The target was a thermonuclease family protein from Georhizobium profundi, or possibly one domain of it.

Target sequence: MITMLMTLPDCTGPNRAERGLTCLVDGDTGWESGRNWRYEGIDAPEISRPECEREKVLGHMATDRLRELMAGGYEIEWLDRSGRYGRELATIRLADGRDAGEVLIADGLAQRWPNEGNIWCGR

Starting minibinder, 78 residues: DEESDRRILEVLKRLSPSQQRRVLKAMVDHPSDPRVIRVGKSYFEYLMSPASPDASDPSIRRSAKALYEYFEQLEKEQ

Modelled complex:
Amino acid sequence: MITMLMTLPDCTGPNRAERGLTCLVDGDTGWESGRNWRYEGIDAPEISRPECEREKVLGHMATDRLRELMAGGYEIEWLDRSGRYGRELATIRLADGRDAGEVLIADGLAQRWPNEGNIWCGR
Amino acid sequence: DEESDRRILEVLKRLSPSQQRRVLKAMVDHPSDPRVIRVGKSYFEYLMSPASPDASDPSIRRSAKALYEYFEQLEKEQ
Repeated sequence: MITMLMTLPDCTGPNRAERGLTCLVDGDTGWESGRNWRYEGIDAPEISRPECEREKVLGHMATDRLRELMAGGYEIEWLDRSGRYGRELATIRLADGRDAGEVLIADGLAQRWPNEGNIWCGR
Repeated sequence: DEESDRRILEVLKRLSPSQQRRVLKAMVDHPSDPRVIRVGKSYFEYLMSPASPDASDPSIRRSAKALYEYFEQLEKEQ
């Protein structure tokens, strides 16, 4: 499937399942046709409840990078398992065969999960 | 100086999307240089301005706003 001109918007507003939204929440969470996915095996910096301003900024950068990667074409690989709070676990396969989560980790915009905690506010 | 800052800003305005991403990440990773903070804030303002082709993209505006606010905080902590 080719999604040439479309970049995913940020998620806004309630009732996302009923609205059938396809949108991004942050670097490891989003919606695909009304299904709420959580990226398996990675942690992206938090945007909504960050521990510091640097984490919030990096969270936006991670989301923007994921949006850029997905704009080139992607497929959601559903794991048929739910995590906490009912989100469906998934990974994202890019059209060029790369795993989007691995790209984010390589770019310093996500860390593997499980991990030793927040690395975004340190120093 | 002001002339160096202006030339750097003009270079930033011409970056490709991938170059922009890498430069912004580097700024966030190494923000202690006052020039990085000063030029960065000017660049984030540009990204939100009508002069930028990206100003209509809500995601870019949000990211630029967050970067601006972060650099404002760093500046006050100096």

The site on the target was mostly helical, with hydrophobic Val57, Leu58 and Met61 set among polar and charged residues from Glu53 to Glu68. Asp10, Asp107, Gly108 and Leu109 completed it. The binder faced it with its second and fourth helices, and each variant was built on the best binder so far, the working design. All structures, and all gains, losses and ties in binding, were computed rather than measured.

The first variant had glutamine in place of Arg21, threonine in place of Ser59 and aspartate in place of Gln73. It was flagged for a large predicted loss of affinity. Arg21 had formed salt bridges with the target's Glu68 and Asp107, Ser59 had hydrogen-bonded to its Asp10 and Arg67, and Gln73 had rested against its Glu53. No reliable complex emerged, so the cause was uncertain, though an aspartate beside Glu53 may have been repelled.

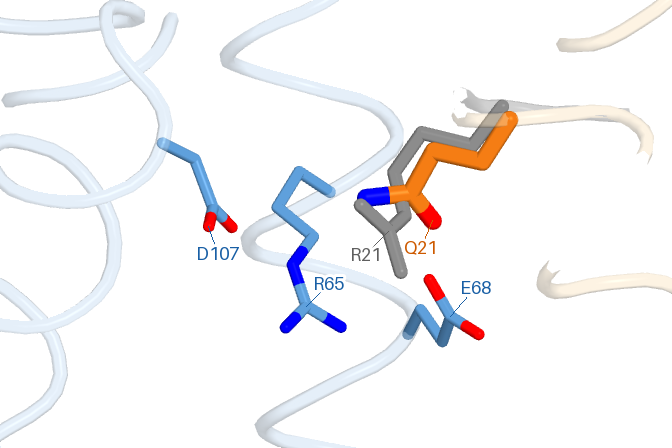
Glutamine in place of Arg21, overlaid on the earlier pose near the target's Arg65, Glu68 and Asp107, with the old side chain gray, the new one orange and target residues blue. Dashes in these pictures mark polar contacts in a single prediction; only those that persist from model to model count as bonds in the text.

Lysine in place of Leu24, glycine in place of Val28 and phenylalanine in place of Gln73 were together predicted to be highly detrimental. Val28, on the second helix, had covered the target's Val57, Leu58 and Met61, while Leu24 grazed Met61. The variant could not be placed with confidence. Glycine offers no side chain and lysine brings a charge, so both plausibly suited this hydrophobic patch poorly.

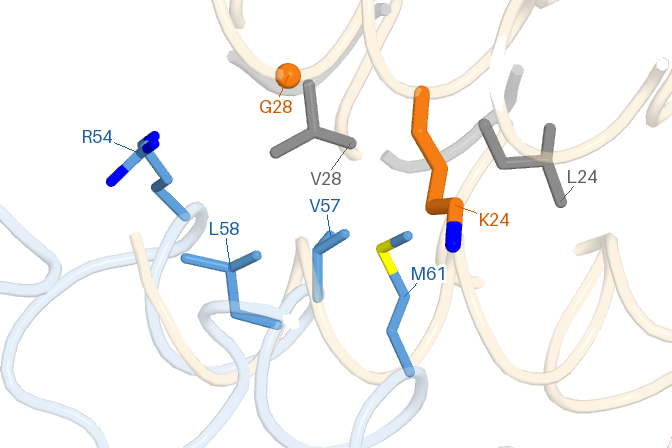
Glycine in place of Val28 and lysine in place of Leu24, overlaid on the earlier pose near the target's Val57, Leu58 and Met61.

The binder was next altered by arginine in place of Ser18, threonine in place of Ser63 and tryptophan in place of Tyr70. Its modelled grip tightened. Trp70, on the fourth helix, lay against the target's Glu53, Arg54 and Val57 as tyrosine had, perhaps covering them better with its larger ring. Thr63 kept the hydrogen bond to the target's Asp64, Arg18 made no lasting contact, and Gln73 drew back from Glu53. No mutation could be credited alone, and all three entered the working design.

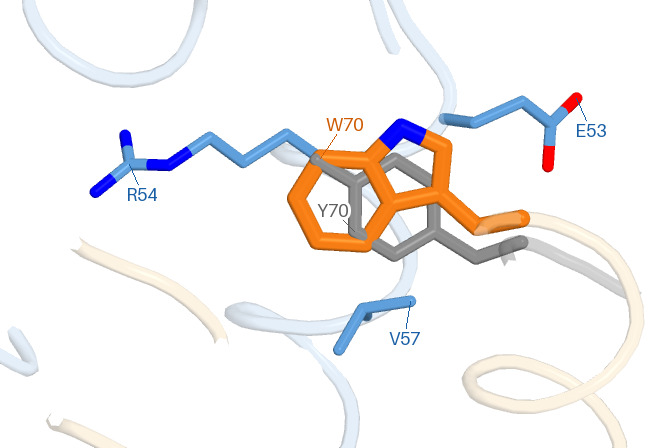
Tryptophan in place of Tyr70, beside the target's Glu53, Arg54 and Val57.

A binder bearing leucine in place of Arg21, glutamine in place of Arg35 and arginine in place of Lys76 was predicted to engage the target less tightly than the working design. Leu21 nestled against the target's Arg65, Asp107 and Leu109, and Thr63 gained contact with its His60. This packing may not have repaid the loss of Arg21's salt bridges. Positions 35 and 76 stayed out of steady contact.

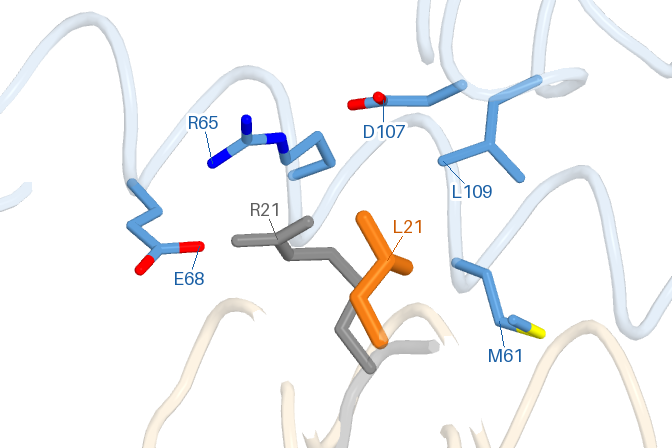
Leucine in place of Arg21, near the target's Arg65, Glu68, Asp107 and Leu109.

Methionine in place of Leu24, isoleucine in place of Lys25 and tyrosine in place of Arg62 amounted to a large computed loss, with no dependable pose. Lys25 had stretched across the target's Leu58, Met61, Gly108 and Leu109, a span that shorter, branched isoleucine might not cover. Tyrosine, for its part, could not reproduce Arg62's salt bridge with the target's Asp10.

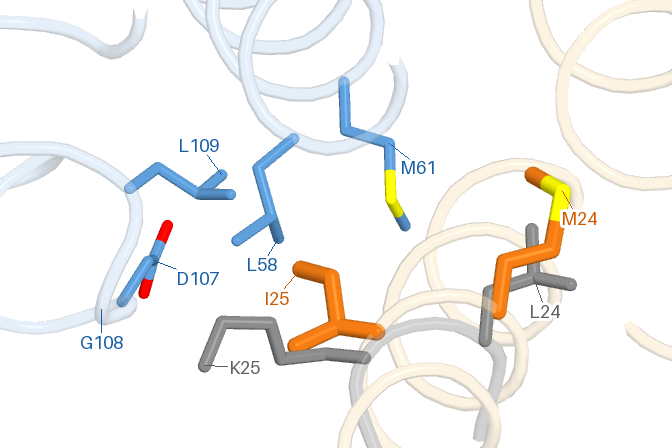
Isoleucine in place of Lys25 and methionine in place of Leu24, near the target's Leu58, Met61 and Leu109.

Aspartate in place of Arg21, aspartate in place of Val28 and lysine in place of Arg62 raised a flag for a steep drop in predicted affinity. The binding mode was unresolved. On the earlier pose, one new acid would face the target's Glu68 and Asp107, and the other its hydrophobic Leu58. Charge repulsion and the cost of stripping water from a carboxylate were both plausible penalties.

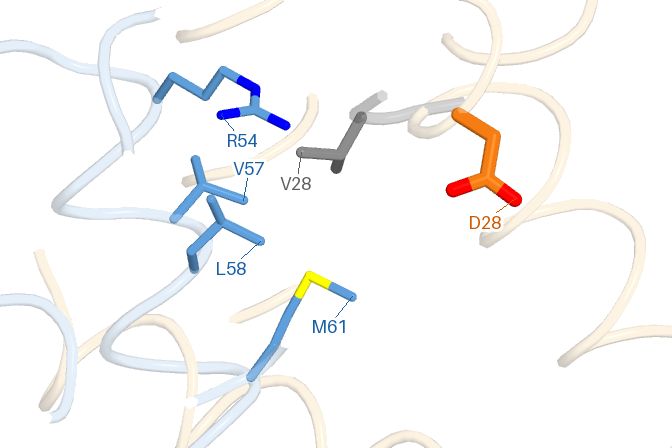
Aspartate in place of Val28, overlaid on the earlier pose near the target's Arg54, Val57, Leu58 and Met61.

For modelled binding, leucine in place of Pro17, leucine in place of Arg21, serine in place of Val28 and phenylalanine in place of Leu67 were very harmful. No convincing complex formed. Pro17 had only brushed the target's Glu68. Since Leu21 had earlier allowed a pose, suspicion fell more on small, polar serine by the target's Leu58, or on a bulky ring where Leu67 had met its Val57.

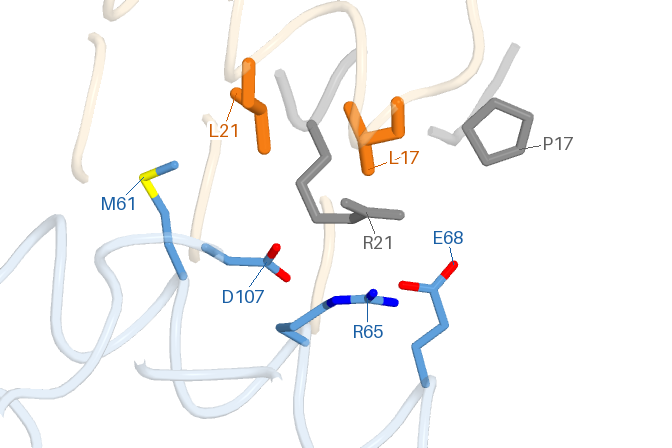
Leucine in place of both Arg21 and Pro17, overlaid on the earlier pose near the target's Arg65, Glu68 and Asp107.

Another variant took leucine in place of Val28, lysine in place of Arg62 and serine in place of Ala66. The predicted hold loosened sharply, leaving no trustworthy pose. Val28 had packed against the target's Arg54 and Leu58, Arg62 had bonded to its Asp10 and His60, and Ala66 had skimmed its Val57 and His60. Leucine and lysine preserve hydrophobicity and charge respectively, so shape may have mattered too.

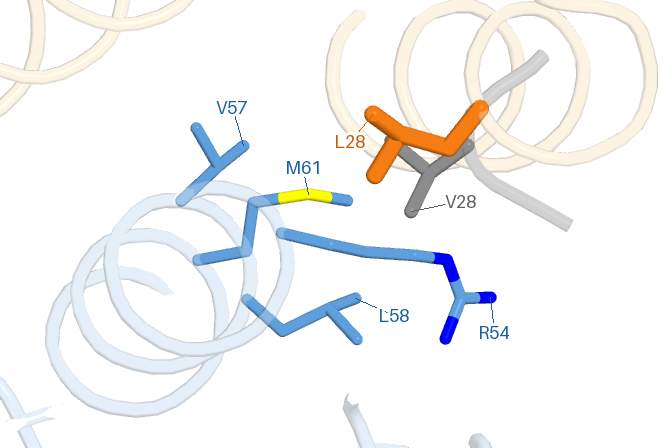
Leucine in place of Val28, near the target's Arg54, Val57, Leu58 and Met61.

With alanine in place of Val28, phenylalanine in place of Arg62 and isoleucine in place of Leu67, the binder was expected to engage far less tightly than the working design. Its placement was uncertain. Alanine would cover less of the target's Leu58, phenylalanine could not pair with its Asp10, and isoleucine would branch closer to the backbone opposite its Val57. Any of these might have contributed.

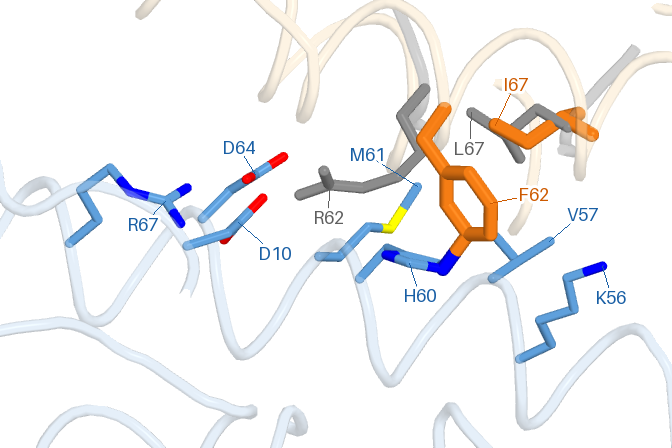
Phenylalanine in place of Arg62 and isoleucine in place of Leu67, near the target's Asp10, Val57 and His60.

Glutamate in place of Arg21, methionine in place of Leu24 and arginine in place of Gln73 came out as a major predicted loss. Glu21 sat close to the target's Glu68, turning an attraction into a likely repulsion, while Met24 still only grazed its Met61. Arg73 gained a salt bridge with the target's Glu53, and Arg18 gained one with its Asp107, but these apparently could not compensate.

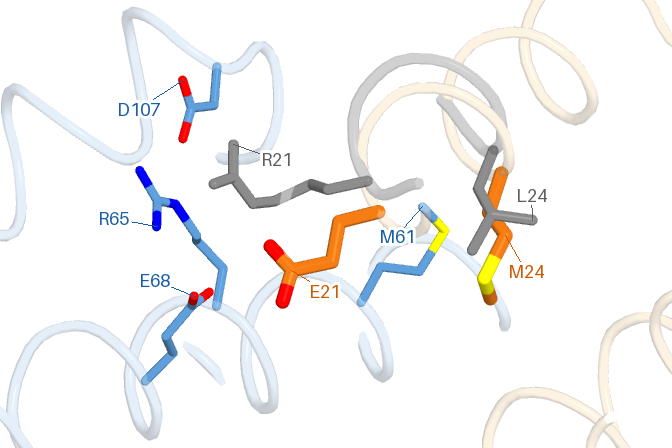
Glutamate in place of Arg21 and methionine in place of Leu24, near the target's Met61, Arg65 and Glu68.

Glutamine in place of Arg6, alanine in place of Pro31 and aspartate in place of Glu72 were flagged as a predicted affinity gain. These positions, in the first helix, a loop and the fourth helix, had no steady target contact before or after. Val28 even lost a backbone hydrogen bond to the target's Arg54, so the contacts did not explain the result. All three mutations joined the working design.

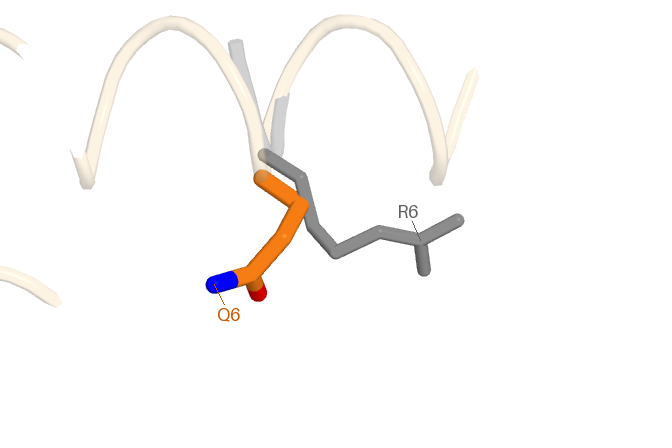
Glutamine in place of Arg6, with no target residue close enough to draw.

Glutamate in place of Asp29, tyrosine in place of Arg62, glutamine in place of Thr63 and glutamate in place of Ala66 were computed to be strongly detrimental, and no pose was credible. Asp29 had paired with the target's Arg54, Arg62 with its Asp10 and Asp64, and Thr63 had hydrogen-bonded to Asp64. Larger side chains at 63 and 66 may have crowded the fourth helix against the target.

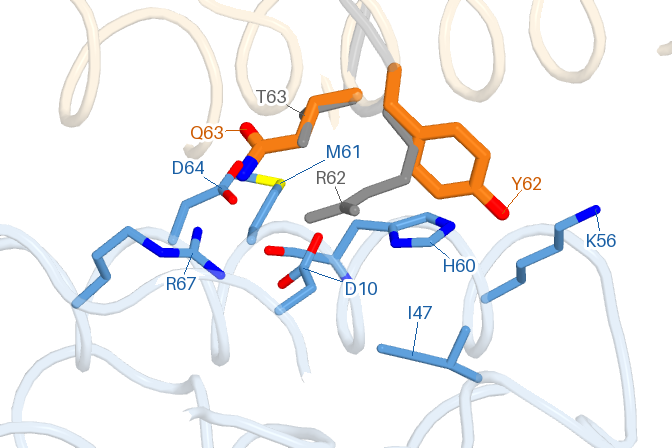
Tyrosine in place of Arg62 and glutamine in place of Thr63, overlaid on the earlier pose near the target's Asp10, His60 and Asp64.

The binder then received leucine in place of Glu3, methionine in place of Arg21, and alanine in place of both Leu24 and Leu67. Its predicted grip grew firmer. Met21 gave up the salt bridge to the target's Glu68 but packed against its Asp64 and Arg65, while Arg18 reached its Asp107. Flexible, neutral methionine may have fitted well while sparing Arg65 a close like charge.

Ala24 still brushed the target's Met61 and Ala67 still met its Val57, whereas Leu3 made no steady contact. Lys25 lost touch with the target's Met61, and Val28 with its Arg54. The smaller alanines perhaps let the helices settle differently, though no mutation was tested alone. All four were carried into the working design.

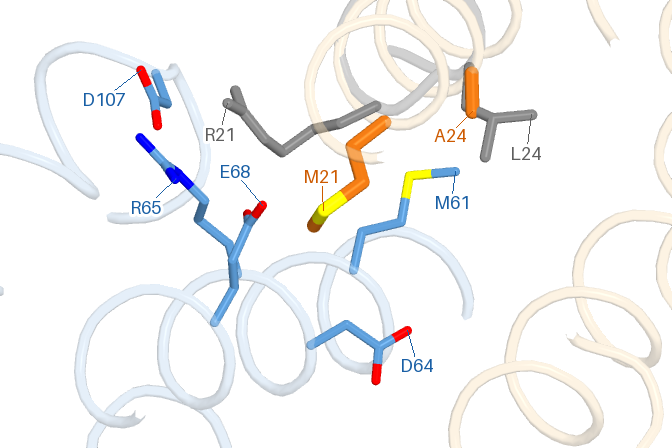
Methionine in place of Arg21 and alanine in place of Leu24, near the target's Met61, Asp64 and Arg65.

A variant carrying histidine in place of Met21, tyrosine in place of Phe44, methionine in place of Ala67 and lysine in place of Trp70 was predicted to bind much less tightly than the working design, with no settled pose. Phe44, on the third helix, had touched the target's Met61, where a hydroxyl might be unwelcome. Lysine would replace Trp70's broad ring with a positive charge near the target's Arg54, another possible cost.

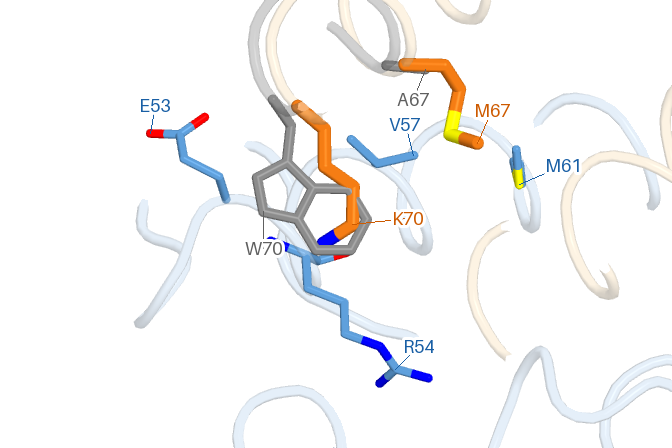
Lysine in place of Trp70 and methionine in place of Ala67, overlaid on the earlier pose near the target's Glu53, Arg54 and Val57.

Glutamate in place of Arg18, valine in place of Ala24, glutamine in place of Ser59 and alanine in place of Arg62 made little difference to computed binding. Ala62 lost arginine's bonds to the target's Asp10, His60 and Asp64, and Gln59 merely leaned on its Arg67. Meanwhile Glu18 formed a salt bridge with the target's Arg65, and Val24 packed against its Met61 as Val28 and Phe44 withdrew from it. Gains may have offset losses, and Arg62 was evidently dispensable in this combination. The working design stayed unchanged.

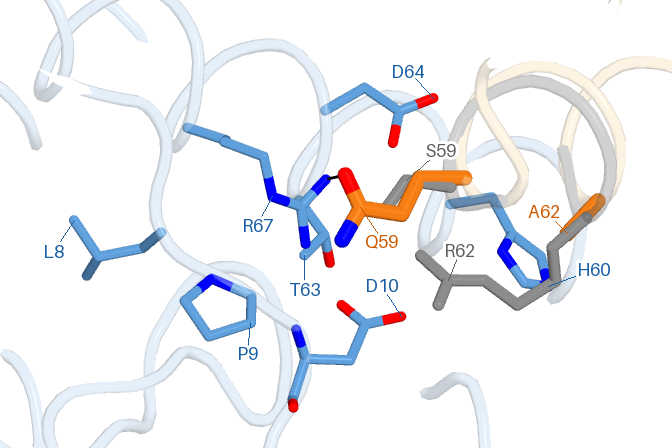
Glutamine in place of Ser59 and alanine in place of Arg62, near the target's Asp10, His60, Asp64 and Arg67.

Methionine in place of Phe44, asparagine in place of Arg62 and glutamate in place of Thr63 drew a flag for a severe predicted loss, without a reliable complex. Thr63 had packed against the target's His60 and hydrogen-bonded to its Asp64. Glutamate there would confront that acid, with Arg62 no longer balancing the charge. Removing Phe44's ring from the target's Met61 may also have hurt.

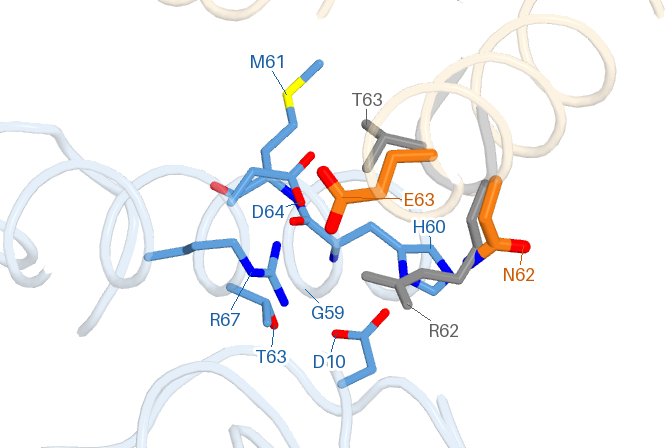
Asparagine in place of Arg62 and glutamate in place of Thr63, overlaid on the earlier pose near the target's Asp10, His60 and Asp64.

Leucine in place of Arg18, tryptophan in place of Ala24 and isoleucine in place of Val28 were highly unfavorable for predicted binding. Leu18 lost the salt bridge to the target's Asp107. Trp24 pressed on the target's Met61, which Phe44 no longer touched, and Ile28 shifted from Met61 toward its Arg54 and Val57. Ser59 also lost its hydrogen bond to the target's Asp10, suggesting that the added bulk had nudged the binder out of position.

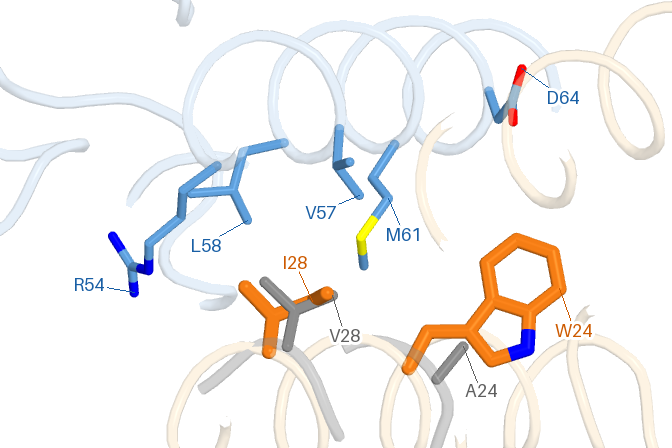
Isoleucine in place of Val28 and tryptophan in place of Ala24, near the target's Arg54, Val57, Leu58 and Met61.

The best design overall was the one that introduced Met21, combining the mutations of the third, eleventh and thirteenth variants. It had a confidently modelled interface and was predicted to bind far better than the starting design.

Final sequence: DELSDQRILEVLKRLSPRQQMRVAKAMVDHASDPRVIRVGKSYFEYLMSPASPDASDPSIRRTAKAAYEWFDQLEKEQ

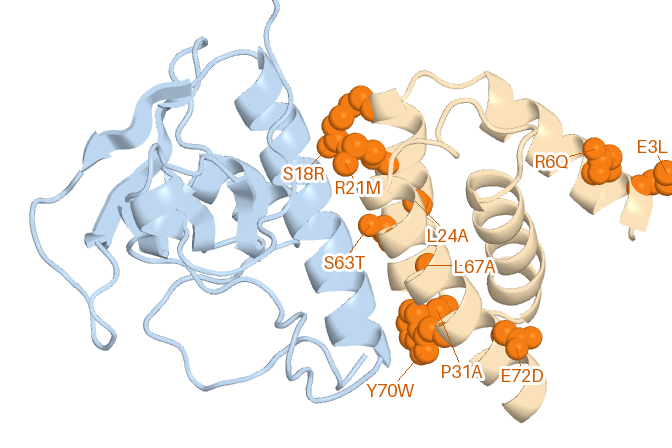
The whole final complex, with the target pale blue, the binder pale orange and side chains that differ from the start as orange spheres.

The predictions favored a closely fitted cover for the target's Val57, Leu58 and Met61, supplied by the binder's Val28, Phe44, Trp70 and the long side chain of Lys25, with small residues at 24 and 67. Every variant that replaced Val28 fared far worse, although each carried other mutations. Around this core they favored flexible, neutral Met21 against the target's Asp64 and Arg65, compact Thr63 bonding to Asp64, and Asp29 paired with the target's Arg54.

Arg18 near the target's Asp107, with Ser59 and Arg62 near its Asp10, completed the interface, but these could be exchanged together in one combination at little computed cost. The predictions argued against acids at binder positions 21, 28 and 63, aromatic rings at 62, and heavy bulk at 24 or 67.